Refining a minibinder against ribosomal protein L7AE

The target is LSU ribosomal protein L7AE from Eubacteriales.

Target sequence: MLDESLKKENNRVVGIKQTKRALEKGGVSYVYVARDADAGLLQPIVELCRIKGLEVKEVQTMSELGKICGIAVGAAVAAVQEK

Starting binder: SKEEKKAKEKLQDEAIELVEKYLPSPYQAVMADILLEAIDIYPVKEARKIKKELKKVIKKFKGEKKEFKEMLEKLLEKYKDNPRLKKLIKQILN

In silico complex, binder last:
């Protein structure tokens, strides 16, 4: 599934700390994680999503997620924000 | 403490504003994530110092991808003794 929400900066946040911050504040619809990202770094994010009942979607690689989000490097995680 | 938590929240907002003001779009999220982690790890006084130092580097950044990766490698070396920052930056570079 192509996700246009990830392409627009106003519709999402990217990164471990920014995603955790957004999940704590609320207003996240769902989260993308990269399968090749460090599981230990992702663990607090995945646990927060489970507690809040939020869907966690996967992309194959950090390179792919970073490219979709338009950042200069790979991304381990991105959160799509509610409008 | 409550006072330290409020000060860190202010620093987080300032860090996000800093990267949005001075960095080209493809680099903003990455530097924000590093700054937020540093703010979380260090006491407020040291976190302010780190933000000030990184502001100087960010303002000199010319926008090239190779330059950005070199900046991250220098940060990795500088913070190699901090496991949380080391792990975050290594994943970004990987």
């Amino acid at each position: 599934m192509l996700d246009e929400s990830l392409k627009k900066e106003n519709n999402r946040v990217v990164g471990i700390k920014q995603t955790k911050r957004a999940l704590e504040k609320g207003g996240v619809s769902y989260v993308y994680v990269a399968r090749d990202a460090d599981a230990g770094l992702l663990q607090p994010i995945v646990e927060l999503c489970r507690i809040k009942g939020l869907e966690v979607k996967e992309v194959q690689t950090m390179s792919e997620l970073g490219k979709i989000c338009g950042i200069a490097v790979g991304a381990a995680v991105a959160a799509v924000q509610e409008k | 403490s409550k006072e330290e938590k409020k000060a860190k929240e202010k620093l987080q907002d300032e860090a996000i504003e800093l990267v949005e003001k001075y960095l080209p779009s493809p680099y903003q999220a990455v530097m924000a994530d590093i700054l937020l982690e540093a703010i979380d790890i260090y006491p407020v006084k040291e976190a302010r110092k780190i933000k000030k130092e990184l502001k100087k580097v960010i303002k000199k950044f010319k926008g090239e991808k190779k330059e950005f990766k070199e900046m991250l490698e220098k940060l990795l070396e500088k913070y190699k003794d901090n496991p949380r920052l080391k792990k975050l930056i290594k994943q970004i570079l990987n």

Nothing here is measured: all structures and effects on binding are a model's predictions.

Q: With the starting binder as the template, is binding enhanced by leucine in place of Gln12, proline in place of Ser25 and methionine in place of Ile92?

A: No, predicted binding is essentially unaltered, and the template stays. Leu12 rests more fully against target Arg21, but Pro25 loses serine's hydrogen bond to target Glu9, and Met92 only grazes target Val73, where isoleucine packs. Gains and losses may cancel.

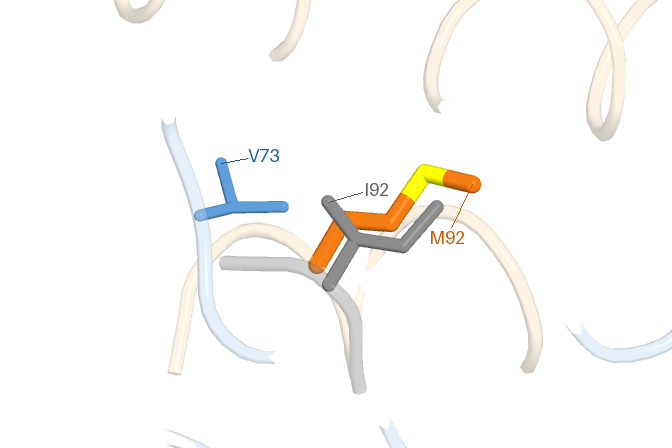
Methionine in place of Ile92 near target Val73, with the old side chain gray, the new one orange and the target blue. Here and below, any dashes link polar atoms that lie close in one sampled model; a bond that most other predictions lack is treated as absent in the text.

Q: Do tyrosine in place of Ser25, tyrosine in place of Lys65 and arginine in place of Gln91 confer improved recognition of the target?

A: No, predicted recognition worsens greatly. In the template, Ser25 bonds to target Glu9, Lys65 brushes target Ala72, and Gln91 bonds to the backbone of target Asp38 while lying against Leu41 and Met62. Those nonpolar neighbours may suit arginine poorly, but the variant's placement is too uncertain to tell.

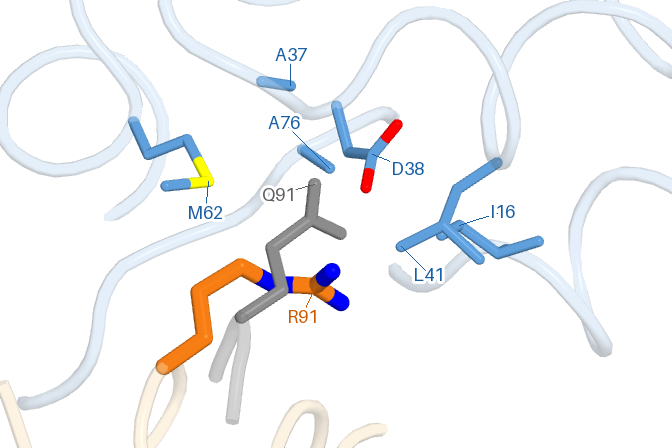
Arginine in place of Gln91, among target Ile16, Asp38, Leu41 and Met62.

Q: What do proline in place of Asp33 and alanine in place of Glu37 do to binding?

A: They severely impair predicted binding, leaving no dependable model of the complex. Binder Asp33 hydrogen-bonds to the backbone of target Ile16, Lys17 and Gln18, at the start of a helix, where exposed amide groups welcome a carboxylate. Binder Glu37 forms a salt bridge with target Lys17. Neither replacement can do these jobs, and proline may also distort the binder's second helix.

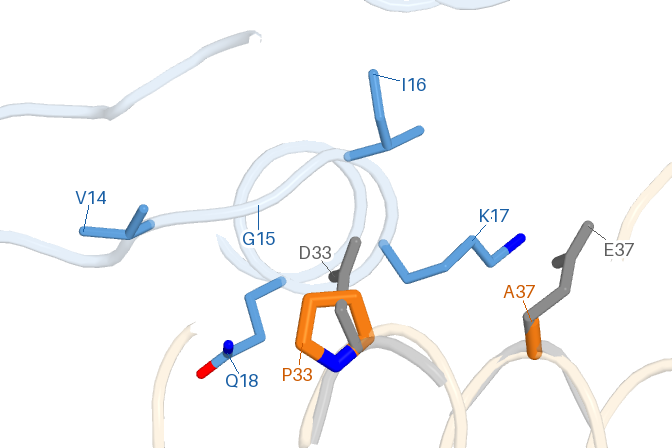
Proline in place of Asp33 and alanine in place of Glu37, overlaid on the template's pose beside target Ile16, Lys17 and Gln18.

Q: With asparagine in place of Tyr27 and tyrosine in place of Leu36, in which direction, if any, does binding move?

A: Downward: predicted binding deteriorates sharply. Binder Tyr27 lies against target Ala72, and binder Leu36 against target Lys17 and Gln18. Shrinking one side chain and enlarging the other could spoil either fit, though the new contacts cannot be established.

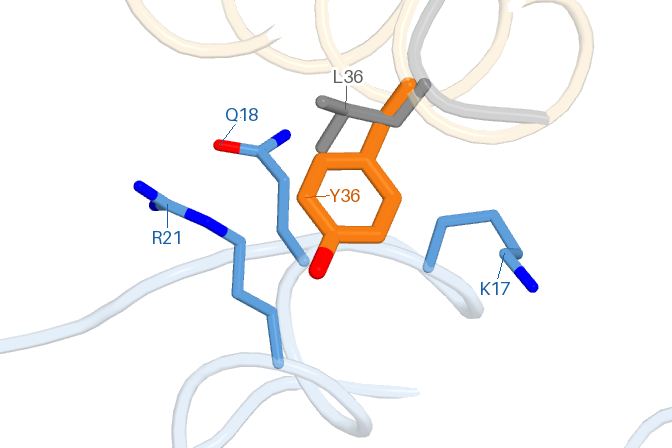
Tyrosine in place of Leu36, overlaid on the template's pose near target Lys17, Gln18 and Arg21.

Q: True or false: compared with the template, arginine in place of Lys87 and methionine in place of Gln91 change binding very little?

A: False; predicted binding improves, and this variant becomes the template. Arg87 keeps the salt bridge to target Asp38 and the contact with Leu41, and also reaches Gly40. Met91 gives up glutamine's hydrogen bond but nestles among target Ile16, Ala37, Asp38 and Ala76 as well as Leu41 and Met62, while binder Leu88 leaves target Ile16. A flexible nonpolar chain plausibly suits this largely hydrophobic pocket, although the step does not separate the two mutations.

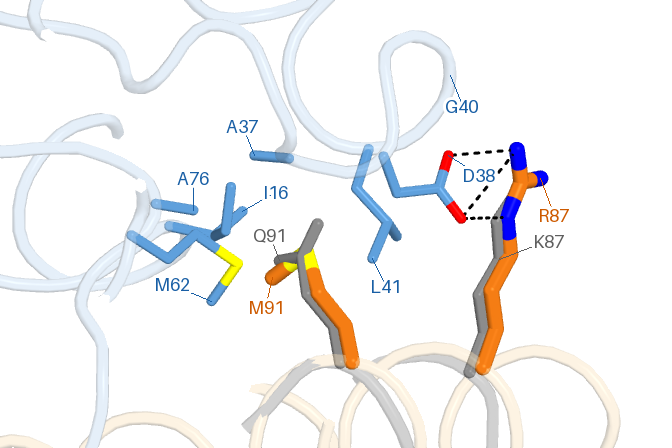
Methionine in place of Gln91 and arginine in place of Lys87, with target Ile16, Asp38, Gly40, Leu41 and Met62.

Q: Is binding enhanced by threonine in place of Arg87 and methionine in place of Ile92?

A: No, predicted binding is diminished. Thr87 still touches target Leu41 but loses the salt bridge to Asp38, and binder Met91 slips off target Ala37 and Asp38. Since Met92 retains contact with target Val73, the lost charge pair seems the likelier cause.

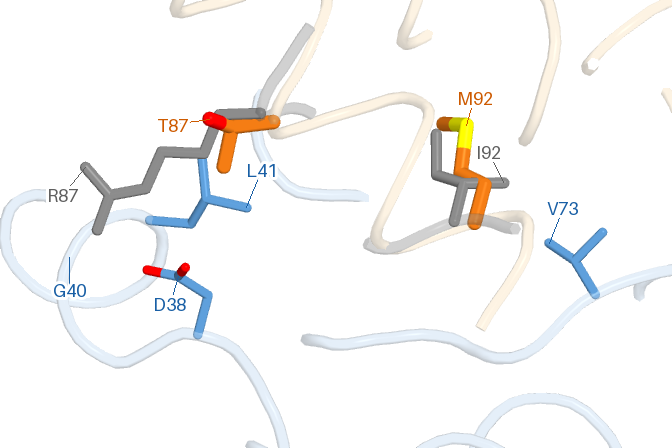
Threonine in place of Arg87 and methionine in place of Ile92, with target Asp38, Leu41 and Val73.

Q: Do glutamine in place of Ala29, phenylalanine in place of Met31 and isoleucine in place of Leu36 confer improved recognition?

A: No, modelled recognition is much worse. Gln29 adds hydrogen bonds to target Val14 and Gln18, Ile36 adds contact with target Arg21, and position 31 stays off the interface. Elsewhere, binder Asp40 loses its salt bridge to target Lys17, and binder Arg87 and Met91 lose some packing. Local gains may come at the expense of the wider fit, but the contacts do not fully explain so large a drop.

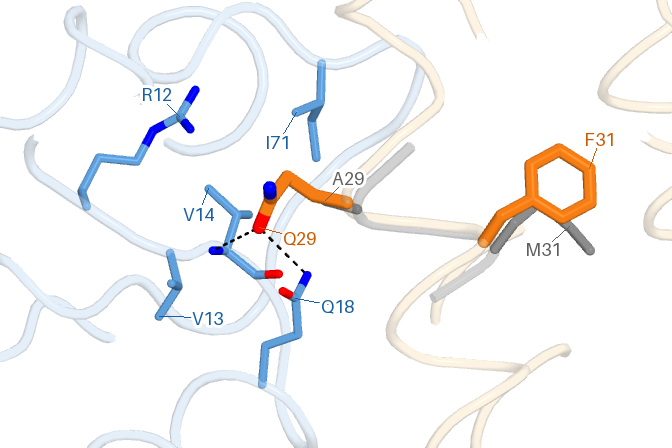
Glutamine in place of Ala29 and phenylalanine in place of Met31, with target Val14, Gln18 and Ile71.

Q: What do threonine in place of the binder's Ile16 and alanine in place of Glu37 do to binding?

A: They are predicted to impair it badly, and the binder's position becomes uncertain. Binder Ile16 only skims target Arg21, whereas Glu37 pairs with target Lys17. Removing that acid is again a suspect, though threonine could also unsettle the binder's first helix.

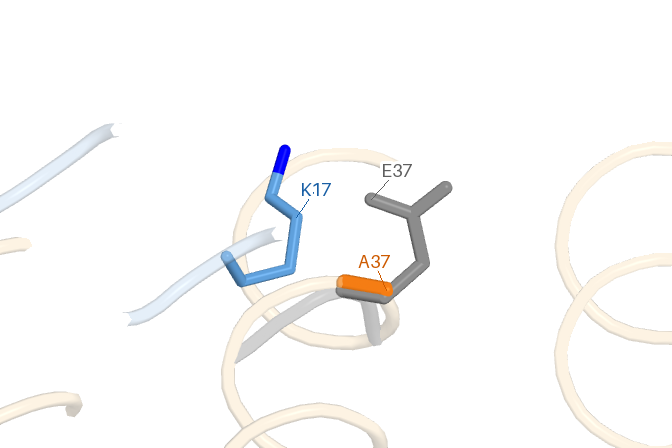
Alanine in place of Glu37, overlaid on the template's pose beside target Lys17.

Q: With phenylalanine in place of the binder's Ile16, glutamate in place of Ser25 and aspartate in place of Tyr27, which way, if any, does binding shift?

A: Downward: computed binding deteriorates steeply, with no trustworthy arrangement to inspect. Glu25 would put a negative charge near target Glu9, serine's hydrogen-bond partner, so repulsion is plausible. Asp27 also removes the ring that rests on target Ala72, and Phe16 adds bulk near target Arg21.

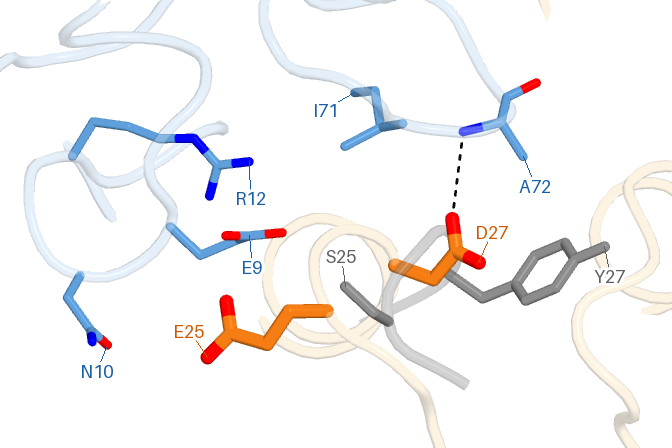
Glutamate in place of Ser25 and aspartate in place of Tyr27, with target Glu9, Ile71 and Ala72.

Q: True or false: serine in place of Asp13, leucine in place of Lys65 and glutamine in place of Arg87 change binding very little?

A: False; predicted binding deteriorates greatly. Ser13 loses the salt bridge to target Arg21, and Gln87 offers target Asp38 a neutral hydrogen bond instead of a charge pair. Leu65 settles against target Ala72, but that apparently cannot compensate.

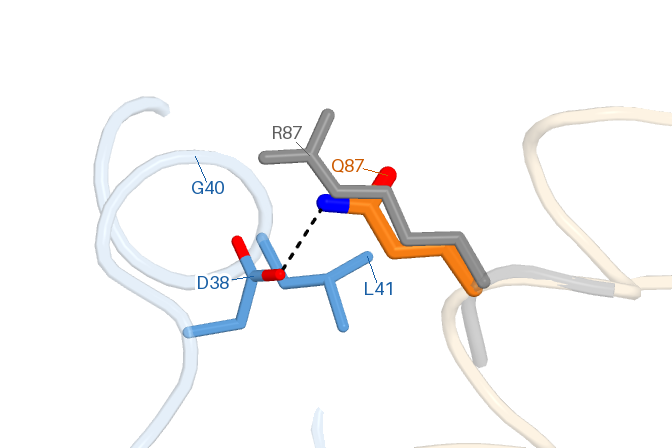
Glutamine in place of Arg87, with target Asp38, Gly40 and Leu41.

Q: Is binding enhanced by phenylalanine in place of Pro26, aspartate in place of Leu36 and aspartate in place of Arg84?

A: No, predicted binding is much diminished, and the model cannot place the binder reliably. Binder Pro26 fits against target Ile71 and Ala72, with a backbone-to-backbone hydrogen bond to the latter, while Leu36 covers target Lys17 and Gln18. Disturbing these may outweigh any benefit from reversing the positive charge of binder Arg84 near target Lys17.

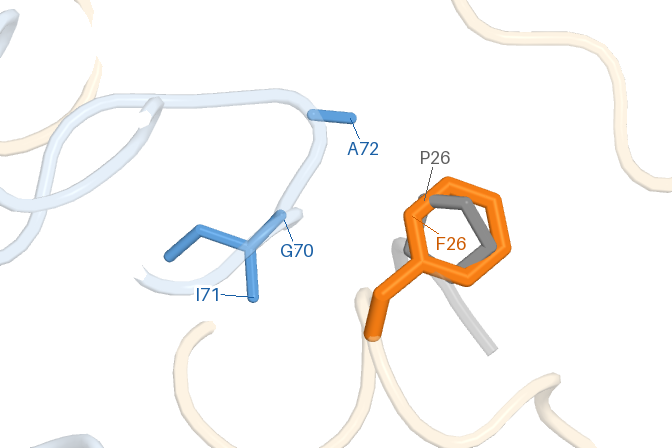
Phenylalanine in place of Pro26, with target Gly70, Ile71 and Ala72.

Q: Do lysine in place of Pro26, valine in place of Ala29 and tryptophan in place of Glu37 confer improved recognition?

A: No, recognition is expected to be far worse. The new contacts are unresolved, but the variant gives up proline's fit on the target's Ile71–Ala72 loop and an acid paired with target Lys17. Valine may also crowd the spot where binder Ala29 meets target Val14.

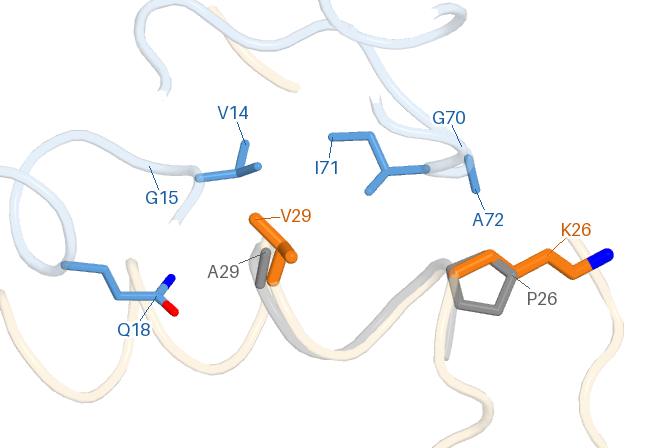
Valine in place of Ala29 and lysine in place of Pro26, with target Val14, Gln18, Ile71 and Ala72.

Q: What do lysine in place of Arg84 and tryptophan in place of Ile92 do to binding?

A: They impair predicted binding. Lys84 avoids arginine's close approach to target Lys17, Trp92 reaches target Gly15 and Ile71 as well as Val73, and binder Leu88 regains target Ile16. However, binder Val30 and Phe68 lose target Val73, and Arg87 packs less against target Asp38. The large ring may displace its neighbours.

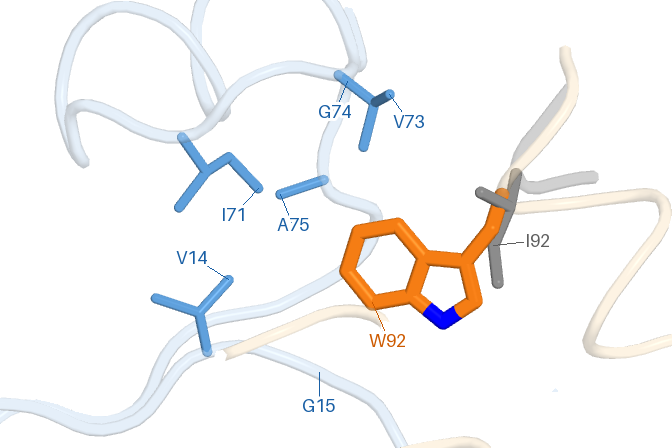
Tryptophan in place of Ile92, with target Gly15, Ile71 and Val73.

Q: With lysine in place of Ser25, lysine in place of Glu73 and glutamine in place of Asn82, what is the direction of any change in binding?

A: Upward: predicted binding improves, and all three mutations enter the template. Lys25 lies along target Glu9 and forms a salt bridge where serine offers only a hydrogen bond. This is the likeliest source of the gain, since binder positions 73 and 82 have no lasting contact with the target, though they could act indirectly.

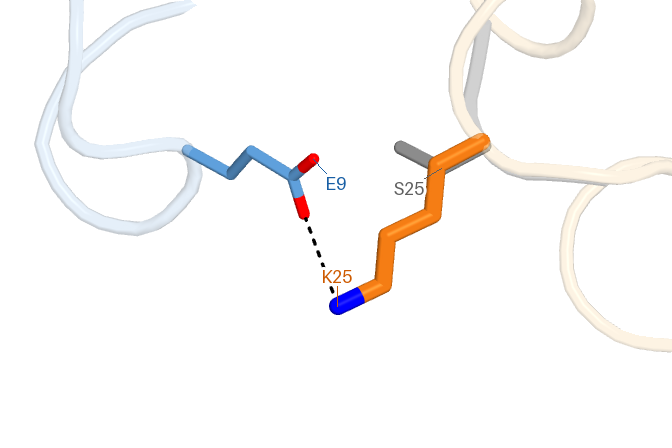
Lysine in place of Ser25, beside target Glu9.

Q: True or false: glutamate in place of Asp13, lysine in place of Leu36 and isoleucine in place of Phe68 change binding very little?

A: False; modelled binding deteriorates severely, and the docking becomes doubtful. Lys36 would bring a positive charge beside target Lys17, where leucine packs. The longer Glu13 might also disturb the salt bridge to target Arg21, and Ile68 might fall short of target Val73.

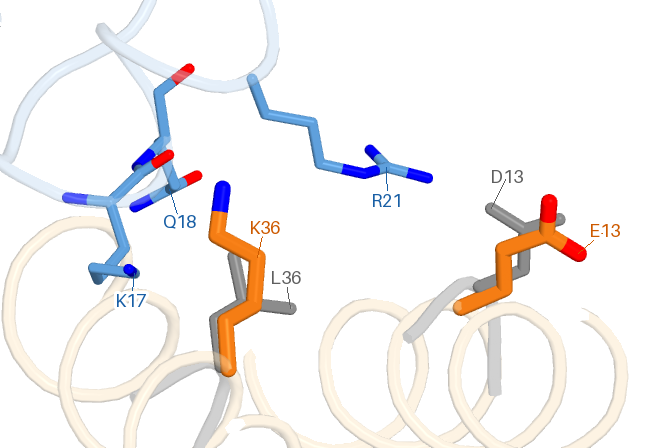
Lysine in place of Leu36 and glutamate in place of Asp13, overlaid on the template's pose near target Lys17, Gln18 and Arg21.

Q: Is binding enhanced by alanine in place of Val30, lysine in place of Ala32 and isoleucine in place of Leu75?

A: Yes, predicted binding is enhanced, and the variant becomes the template. Lys32 rests against target Gln18, which alanine scarcely reaches, and binder Asp33 gains a further hydrogen bond to that residue. Ala30 keeps only a light touch on target Val73, and position 75 remains off the interface. The closer fit around Gln18 may outweigh the lost packing, but no mutation is tested alone.

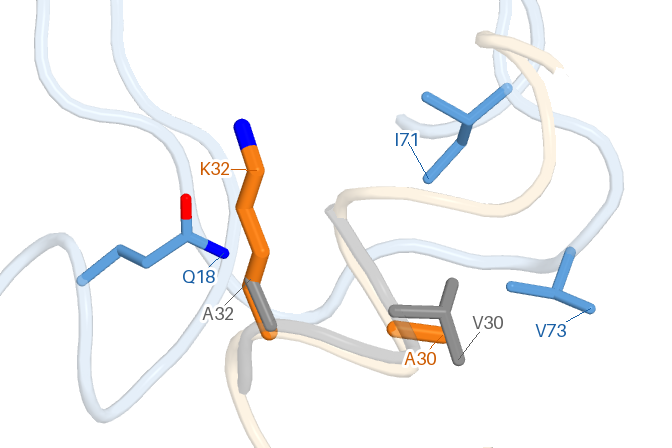
Alanine in place of Val30 and lysine in place of Ala32, with target Gln18, Ile71 and Val73.

This last template is the best design overall, predicted to bind far better than the start, with a confidently modelled interface. It carries forward Lys25, Ala30, Lys32, Lys73, Ile75, Gln82, Arg87 and Met91.

Final binder: SKEEKKAKEKLQDEAIELVEKYLPKPYQAAMKDILLEAIDIYPVKEARKIKKELKKVIKKFKGEKKEFKEMLKKILEKYKDQPRLKRLIKMILN

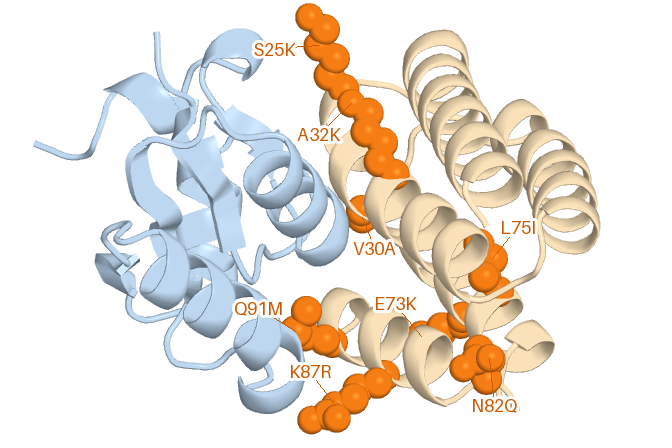
The final complex, with the target pale blue, the binder pale orange and side chains that differ from the start as orange spheres.

The predictions favor a binder whose second helix holds the start of the target helix at Ile16, Lys17 and Gln18. On the binder, that means aspartate at 33 for the exposed backbone, acids at 37 and 40 for target Lys17, leucine at 36, and a long side chain such as lysine at 32 for target Gln18. They also favor complementary charges around this core: binder Asp13 for target Arg21, binder Lys25 for target Glu9, and binder Arg87 for target Asp38.

For packing, the favored binder has methionine at 91 in the pocket lined by target Ile16, Leu41 and Met62, a small alanine at 29 against target Val14, and Pro26, Tyr27, Phe68 and Ile92 along the target's Ile71–Val73 loop. Because the mutations come in groups, the cautions are inferences: avoid removing salt bridges, introducing like charges opposite target Glu9 or Lys17, replacing binder Pro26, Tyr27, Asp33 or Leu36, and adding bulk at binder positions 29 or 92.